Designing a minibinder against 2-C-methyl-D-erythritol 2,4-cyclodiphosphate synthase

The target is bacterial 2-C-methyl-D-erythritol 2,4-cyclodiphosphate synthase.

Target sequence: MRIGLGFDVHNTKPGRPLVIGGVVVPCEFGLDGDSDADVLCHSIIDAVLGALNLGDIGSHFGVGTPDVMGAESLSLLARLTPLIEENRMALSNLDCTIIAQYPRLSDKREQMRENISKVLQTPQNRISLKFTTPKGLGPLGNKEGIACLSAILLEEKYNG

Starting binder sequence: HDDDDDDDEEEEEDEEDTPPEVLAGLAEELQEAGEEIQEAAESGDMGELYRAFRRFERALVRLLNAMSRRQFMRLIRAQRRR

This is the structural model for those sequences.
């Protein structure tokens, strides 16, 4: 049994689309970054890599490389599914918390969960997405960023 | 070197950085919460793992909320360079 934690934070940027869990959320701003800046997918990527002891998103997908520029973060996450299987592991549980003052994201939870379930090839009931606010406090509470924390539990495949 | 502080940061910003000892105290709380996650994972108790993750989340939010805007932007830049 192996645990991984991933954390990602991006500052807000007016005029960019807001993409969370592969869903474009209607909003006056998005998140700044080289990719689509999908903070949920990035935190999951780091959680998976941490659980497998394979480093982090930067070491695998390097900022500013041609393979990452403009890439959808779901497609980056999808590349990790073979790595989980190659290491004879299966996803047991994924628990994610998105920390955002605005916009309301809970209306998109099921679509985000479905997207992640599809690329990880994991039943939706093993994926928990939670949303919390910073309650108006600090930079996140002032709408200057959105963060996500993800925990993944991988279990060994018995027949592998 | 606290007695050799040049105070070159006194008025250039909208807000001052949070004192390092305050951030260090919050980071210590986060580390303790992280140890609880590891203990819960080793036990195999998913209920305890969920509760430990919630405590870690709250500690992380407290640390992030304590940062000045300048410290927050430095965190973001450091993360992007990895």
């Amino acid at each position: 049994m192996r645990i991984g934690l991933g954390f990602d934070v991006h500052n807000t940027k007016p005029g960019r689309p807001l993409v969370i869990g592969g869903v474009v959320v209607p909003c006056e701003f998005g998140l700044d970054g080289d990719s689509d800046a999908d903070v949920l997918c990035h935190s999951i990527i780091d959680a998976v890599l941490g659980a497998l002891n394979l480093g982090d998103i930067g070491s695998h997908f390097g900022v500013g490389t041609p393979d990452v520029m403009g890439a959808e973060s779901l497609s980056l996450l999808a590349r990790l599914t073979p790595l989980i299987e190659e290491n004879r592991m299966a996803l047991s549980n994924l628990d994610c918390t998105i920390i955002a003052q605005y916009p309301r994201l809970s209306d998109k939870r099921e679509q985000m969960r479905e997207n992640i379930s599809k690329v990880l090839q994991t039943p939706q009931n093993r994926i928990s997405l939670k949303f919390t606010t910073p309650k108006g406090l600090g930079p996140l509470g002032n709408k200057e960023g959105i963060a996500c924390l993800s925990a993944i539990l991988l279990e060994e495949k018995y027949n592998g | 070197h606290d007695d050799d502080d040049d105070d070159d940061e006194e008025e250039e910003e909208d807000e001052e950085d949070t004192p390092p000892e305050v951030l260090a105290g919050l980071a210590e709380e986060l580390q303790e919460a992280g140890e609880e996650i590891q203990e819960a994972a080793e036990s195999g108790d998913m209920g305890e793992l969920y509760r430990a993750f919630r405590r870690f989340e709250r500690a992380l939010v407290r640390l992030l909320n304590a940062m000045s805007r300048r410290q927050f932007m430095r965190l973001i830049r450091a993360q992007r360079r990895r």

Every structure and outcome here reflects a computed prediction of the interface, not a laboratory measurement.

1. Glu57→His replaces an acid in the binder's second helix. The starting design, our first parent sequence, cannot be placed reliably on the target, so the partners of Glu57 are unknown. If tested, this mutant should come out behind the parent sequence. Its placement is also uncertain, leaving no contacts to explain why.

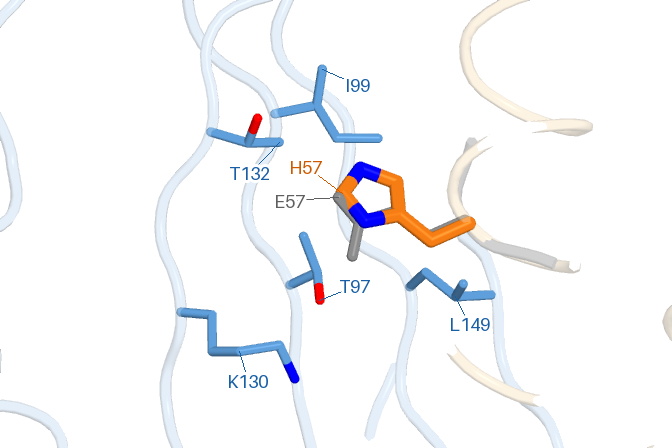
Glu57→His, with the old side chain in gray, the new one in orange, and target residues including Thr97, Lys130 and Leu149 in blue. Only one of the repeated predictions is pictured each time, with dashes for its possible hydrogen bonds; the text goes by what most predictions agree on, which may be fewer bonds.

2. Next come Arg54→Gln in helix 2 and Arg80→Glu in helix 3, where neither arginine has assignable contacts. Binding holds steady, per the model. Making the binder more negative does not settle its position, and the parent sequence stays.

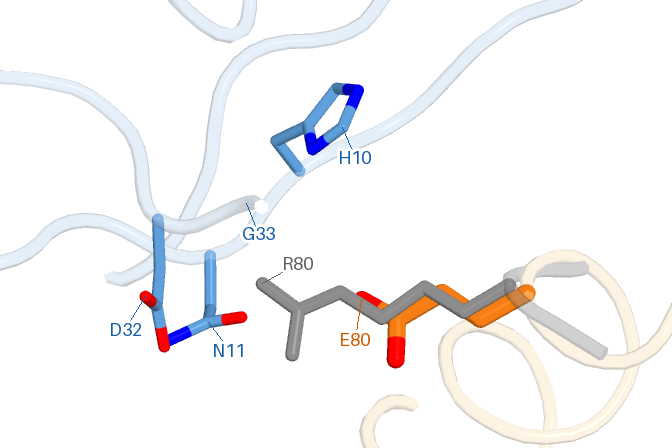
Arg80→Glu near target His10, Asn11, Asp32 and Gly33.

3. Leu49→Val shortens a side chain in helix 2, and Phe72→Tyr adds a hydroxyl in helix 3, again at sites with unknown partners. Predicted binding is diminished. With no dependable complex to inspect, we cannot blame either change.

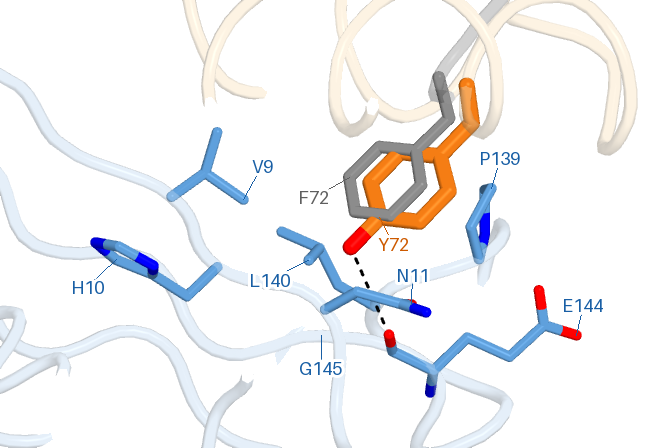
Phe72→Tyr among target residues including Val9, Asn11, Leu140 and Glu144.

4. Consider Glu57→Val, at the same unplaced glutamate as before. Modelled binding worsens. Valine is a poor helix former, but histidine also fares worse here, so losing the acid may be the shared cost. The placement is too uncertain to confirm this.

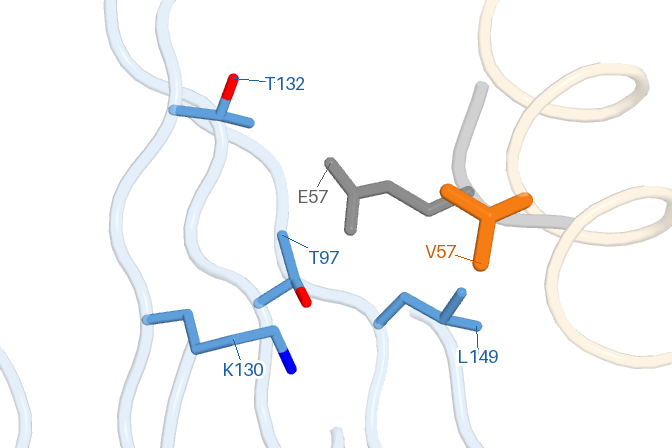
Glu57→Val near target Thr97, Lys130, Thr132 and Leu149.

5. Phe56→Tyr adds a hydroxyl to a helix 2 ring whose contacts are undefined. In a test, this mutant should finish far ahead of the parent sequence, and it is carried forward. The binder now takes a definite position, with Tyr56 against target Leu5 and Leu149. An aromatic ring suits these nonpolar strand residues, but phenylalanine has one too, and no hydrogen bond to the target explains the hydroxyl's effect.

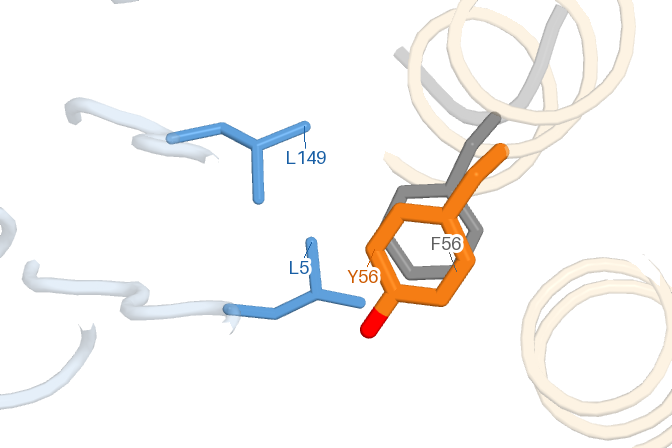
Phe56→Tyr beside target Leu5 and Leu149.

6. Glu11→Arg alters a binder loop residue with no lasting target contact, while Ile37→Phe enlarges a helix 1 residue that grazes target Ile3 and Leu5. The model has binding about steady, and neither change is kept. Arg11 stays unengaged, Phe37 rests against Ile3 and Leu5, and binder Phe53 picks up target Asp95 and Ser150. Extra contact does not necessarily make a better design.

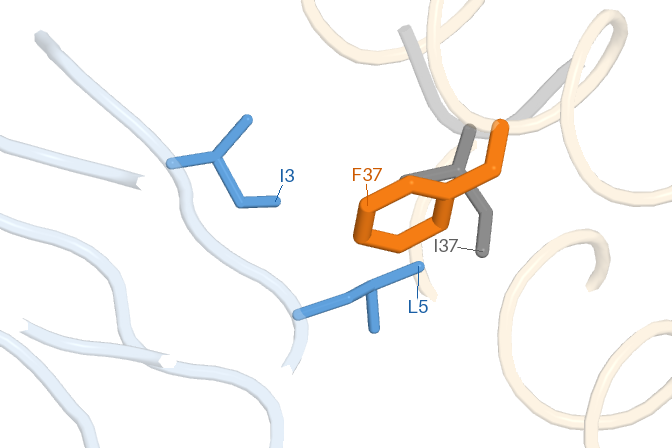
Ile37→Phe beside target Ile3 and Leu5.

7. Asn65→Gln lengthens a helix 2 residue lying against target Leu137, and Ile76→Val trims a helix 3 residue touching target Val9 and His10. Predicted binding is enhanced, and both changes join Tyr56 in the parent sequence. Gln65 contacts target Pro134 and Leu137 and hydrogen-bonds to the Pro134 backbone, while its own backbone bonds to that of target Gly138. Val76 meets target Val9 and Asn11, and binder Gln79 shifts its hydrogen bonding from target Asp8 and Val9 to the Phe7 backbone. The longer amide's reach may help, as may the smaller valine's fit, but the two arrive together.

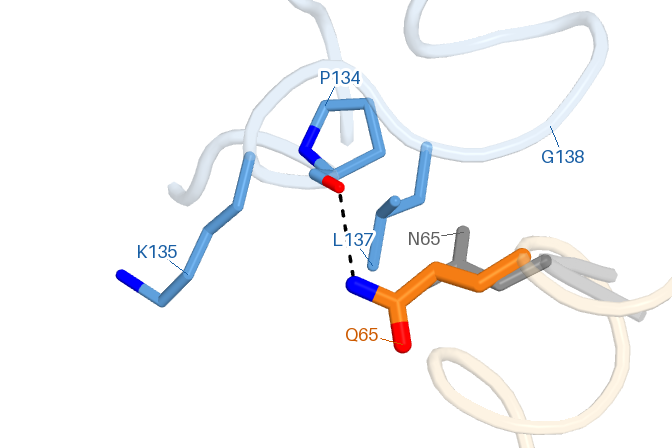
Asn65→Gln beside target Pro134, Lys135, Leu137 and Gly138.

8. Now take Met67→Phe, in the loop between helices 2 and 3, where methionine only brushes target Gly138 and Pro139. Computed binding worsens. Phe67 settles on Pro139, but binder Gln65 loses its packing against target Pro134 and its backbone bond to Gly138, and binder Met46 leaves target Met1. The rigid ring probably makes its contact at its neighbour's expense.

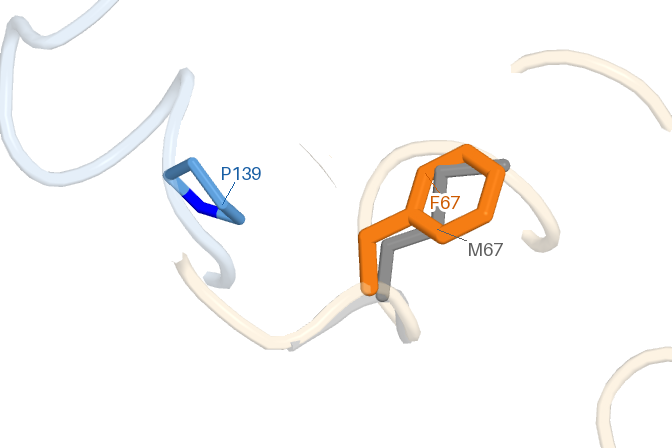
Met67→Phe beside target Pro139.

9. Arg69→Lys and Arg82→Asn replace arginines that form salt bridges with target Glu144 and Asp56, respectively. Arg82 also bonds backbone to backbone with target Gly58. If tested, the pair should come out level with the parent sequence, which is retained. Lys69 preserves its bridge, Asn82 only skims Asp56, and binder Gln79 gains packing against target Phe7. The bonds at the binder's tip seem dispensable, perhaps because chain ends are mobile.

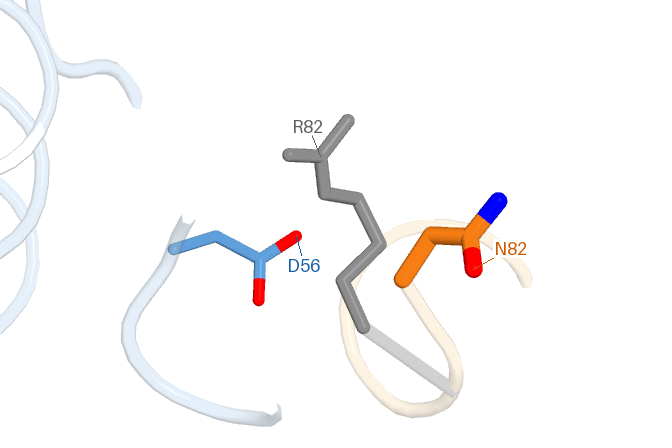
Arg82→Asn beside target Asp56.

10. Asp6→Ala removes a charge from the binder's acidic opening stretch, at a site with no persistent target partner. Binding is about unchanged, according to the model, and the change is dropped. Ala6 finds no partner either, which likely explains the result, although binder Met46 and Phe72 lose touch with target Met1 and Asn11, respectively.

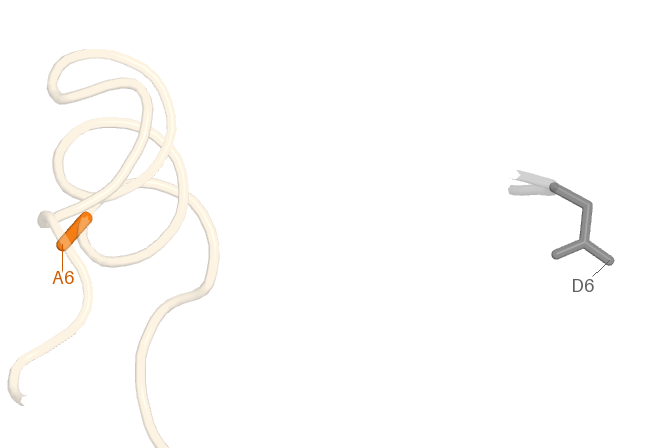
Asp6→Ala, with the old binder overlaid on the new pose and no target residue near enough to draw.

11. Arg80→Glu returns, this time alone. In the current parent sequence, Arg80 hydrogen-bonds to target Asn11 and the Asp32 backbone and forms a salt bridge with Asp32. Predicted binding is preserved, and the parent sequence stands. Glu80 makes only glancing contact with target Asn11 and Val63, while binder Gln79 adds packing against target Phe7. The lost bonds may be worth little because water competes for such polar groups.

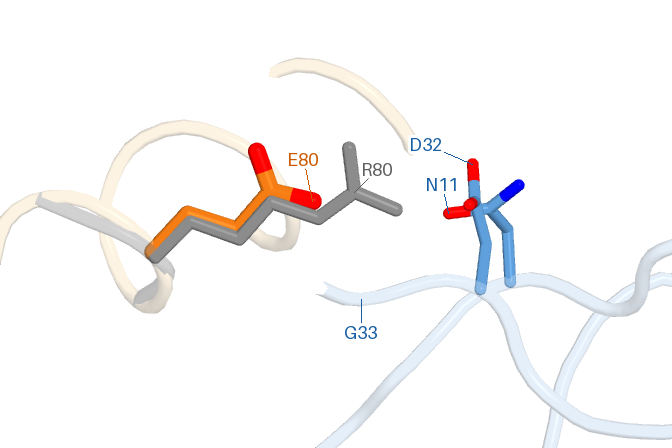
Arg80→Glu beside target Asn11, Asp32 and Gly33.

12. The next case is Phe53→Ser, which removes a helix 2 ring lying across target Leu5, Asp95, Leu149 and Ala151. Modelled binding holds, though the change is not adopted. Ser53 has no stable contact, binder Ile37 now rests on target Ile3, and binder Phe72 loses target Asn11. The Ile37 contact may compensate in part, but the contacts do not really explain this tolerance.

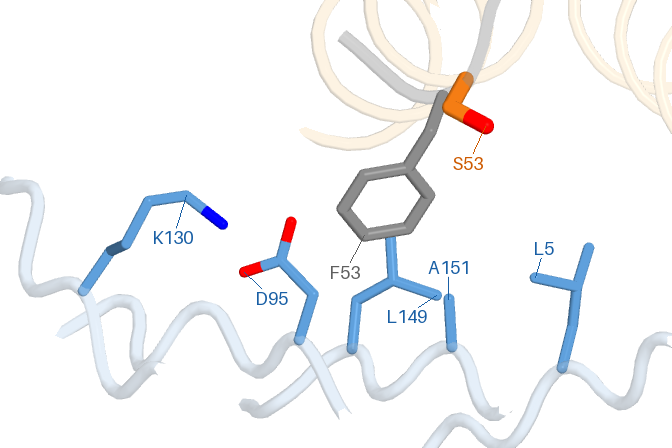
Phe53→Ser among target Leu5, Asp95, Lys130, Leu149 and Ala151.

13. Gln65→Trp is paired with Arg82→Asn. Gln65 engages the target loop at Pro134, Leu137 and Gly138, and Arg82 holds target Asp56 and Gly58. Put to a test, this mutant should fall far behind the parent sequence. Trp65 keeps Leu137 and the Pro134 hydrogen bond but loses the Pro134 packing and the Gly138 bond, and Asn82 disengages. Binder Leu49 and Val61 leave target Ile3 and Ile99, while binder Ile37 gains Ile3. Since mutant 9 tolerates Asn82, tryptophan's bulk is the likelier cause, though it is not tested alone.

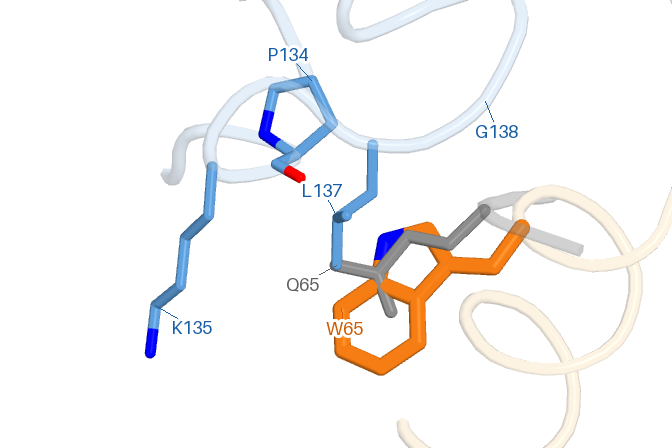
Gln65→Trp beside target Pro134, Lys135, Leu137 and Gly138.

14. Tyr56→Phe and Val76→Ile restore two starting residues. Tyr56 lies on target Leu5 and Leu149, and Val76 on target Val9 and Asn11. Binding drops, per the model. Phe56 touches the same leucines, whereas Ile76 trades Asn11 for target His10, and binder Gln79 swings from target Phe7 back to Asp8 and Val9. Gln65 therefore does not sustain the full gain by itself, although the costs of the two reversions cannot be separated.

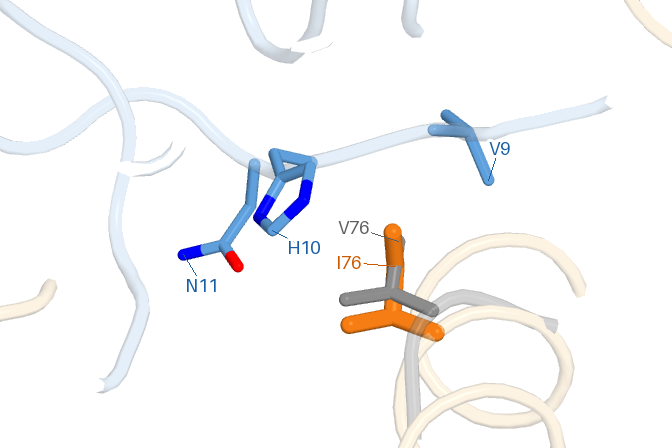
Val76→Ile beside target Val9, His10 and Asn11.

15. Ala41→Lys in helix 1 and Leu49→Ala in helix 2 alter residues that both sit against target Ile3. Expected binding is diminished. Lys41 lies along target Arg2 and Ile3, while Ala49 hardly reaches Ile3. Thinner nonpolar cover on the isoleucine, a positive charge beside the arginine, or both could be responsible.

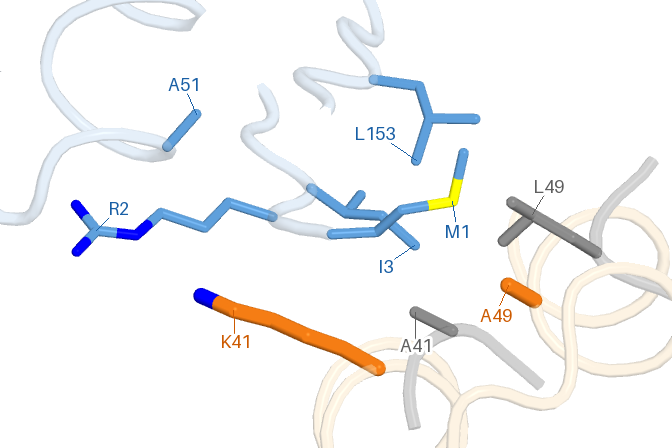
Ala41→Lys and Leu49→Ala near target residues including Met1, Arg2 and Ile3.

16. With Val76→His, we replace the valine that meets target Val9 and Asn11. Computed binding worsens sharply. His76 contacts target His10 and Asn11 but gives up Val9, and binder Phe72 loses target Glu144. A new salt bridge from binder Arg80 to target Asp34 does not make up the difference. Valine and isoleucine both reach Val9, which suggests that a larger, polar ring suits this spot poorly.

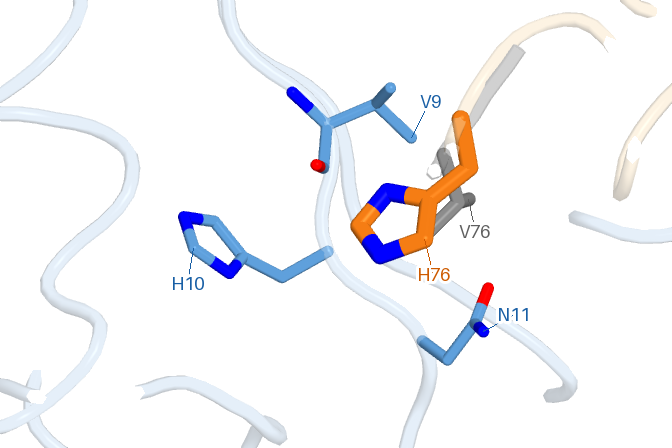
Val76→His beside target Val9, His10 and Asn11.

17. Tyr56→Met removes the ring on target Leu5 and Leu149, and Gln65→Asn shortens the residue engaging target Pro134, Leu137 and Gly138. If tested, the mutant should trail the parent sequence by a wide margin. Met56 retains only Leu5, Asn65 retains only Leu137, and binder Met46 loses target Met1. Loosening both patches at once probably explains the drop, with each change's share unknown.

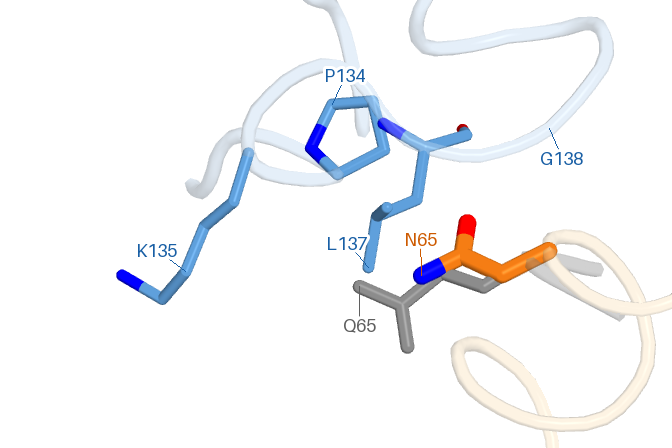
Gln65→Asn beside target Pro134, Lys135, Leu137 and Gly138.

The best design overall is mutant 7, carrying Phe56→Tyr, Asn65→Gln and Ile76→Val. It is predicted to bind far better than the starting design, with a confidently modelled interface.

Final binder sequence: HDDDDDDDEEEEEDEEDTPPEVLAGLAEELQEAGEEIQEAAESGDMGELYRAFRRYERALVRLLQAMSRRQFMRLVRAQRRR

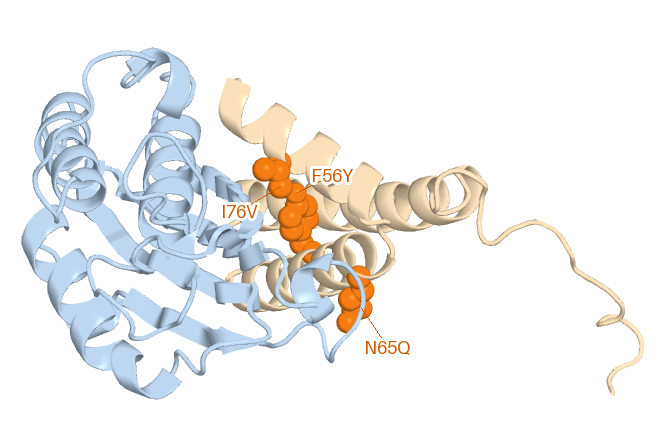
The final complex, with the target in pale blue, the binder in pale orange, and side chains that differ from the start as orange spheres.

What does this target want from a binder? The predictions favor helices that lay nonpolar side chains across its strands. Tyrosine at binder position 56, over target Leu5 and Leu149, has the clearest support. Nearby, binder Ala41 and Leu49 cover target Ile3, Leu60 and Leu64 cover target Phe7, and Phe72 spans target Val9 and Leu140, though none of these is varied alone. Binder Glu57 hydrogen-bonds to target Thr97 and seems worth keeping.

The predictions also favor glutamine at binder position 65, long enough to bond with the backbone of the target's Pro134 loop, together with a compact valine at 76 against target Val9. They disfavor histidine at 76, phenylalanine at 67, and the combinations that shorten or enlarge residue 65 or put lysine at 41 with alanine at 49. Binder Phe53, Arg80 and Arg82 look well connected, yet each can be replaced at little predicted cost, so a contact's presence alone says little about its worth.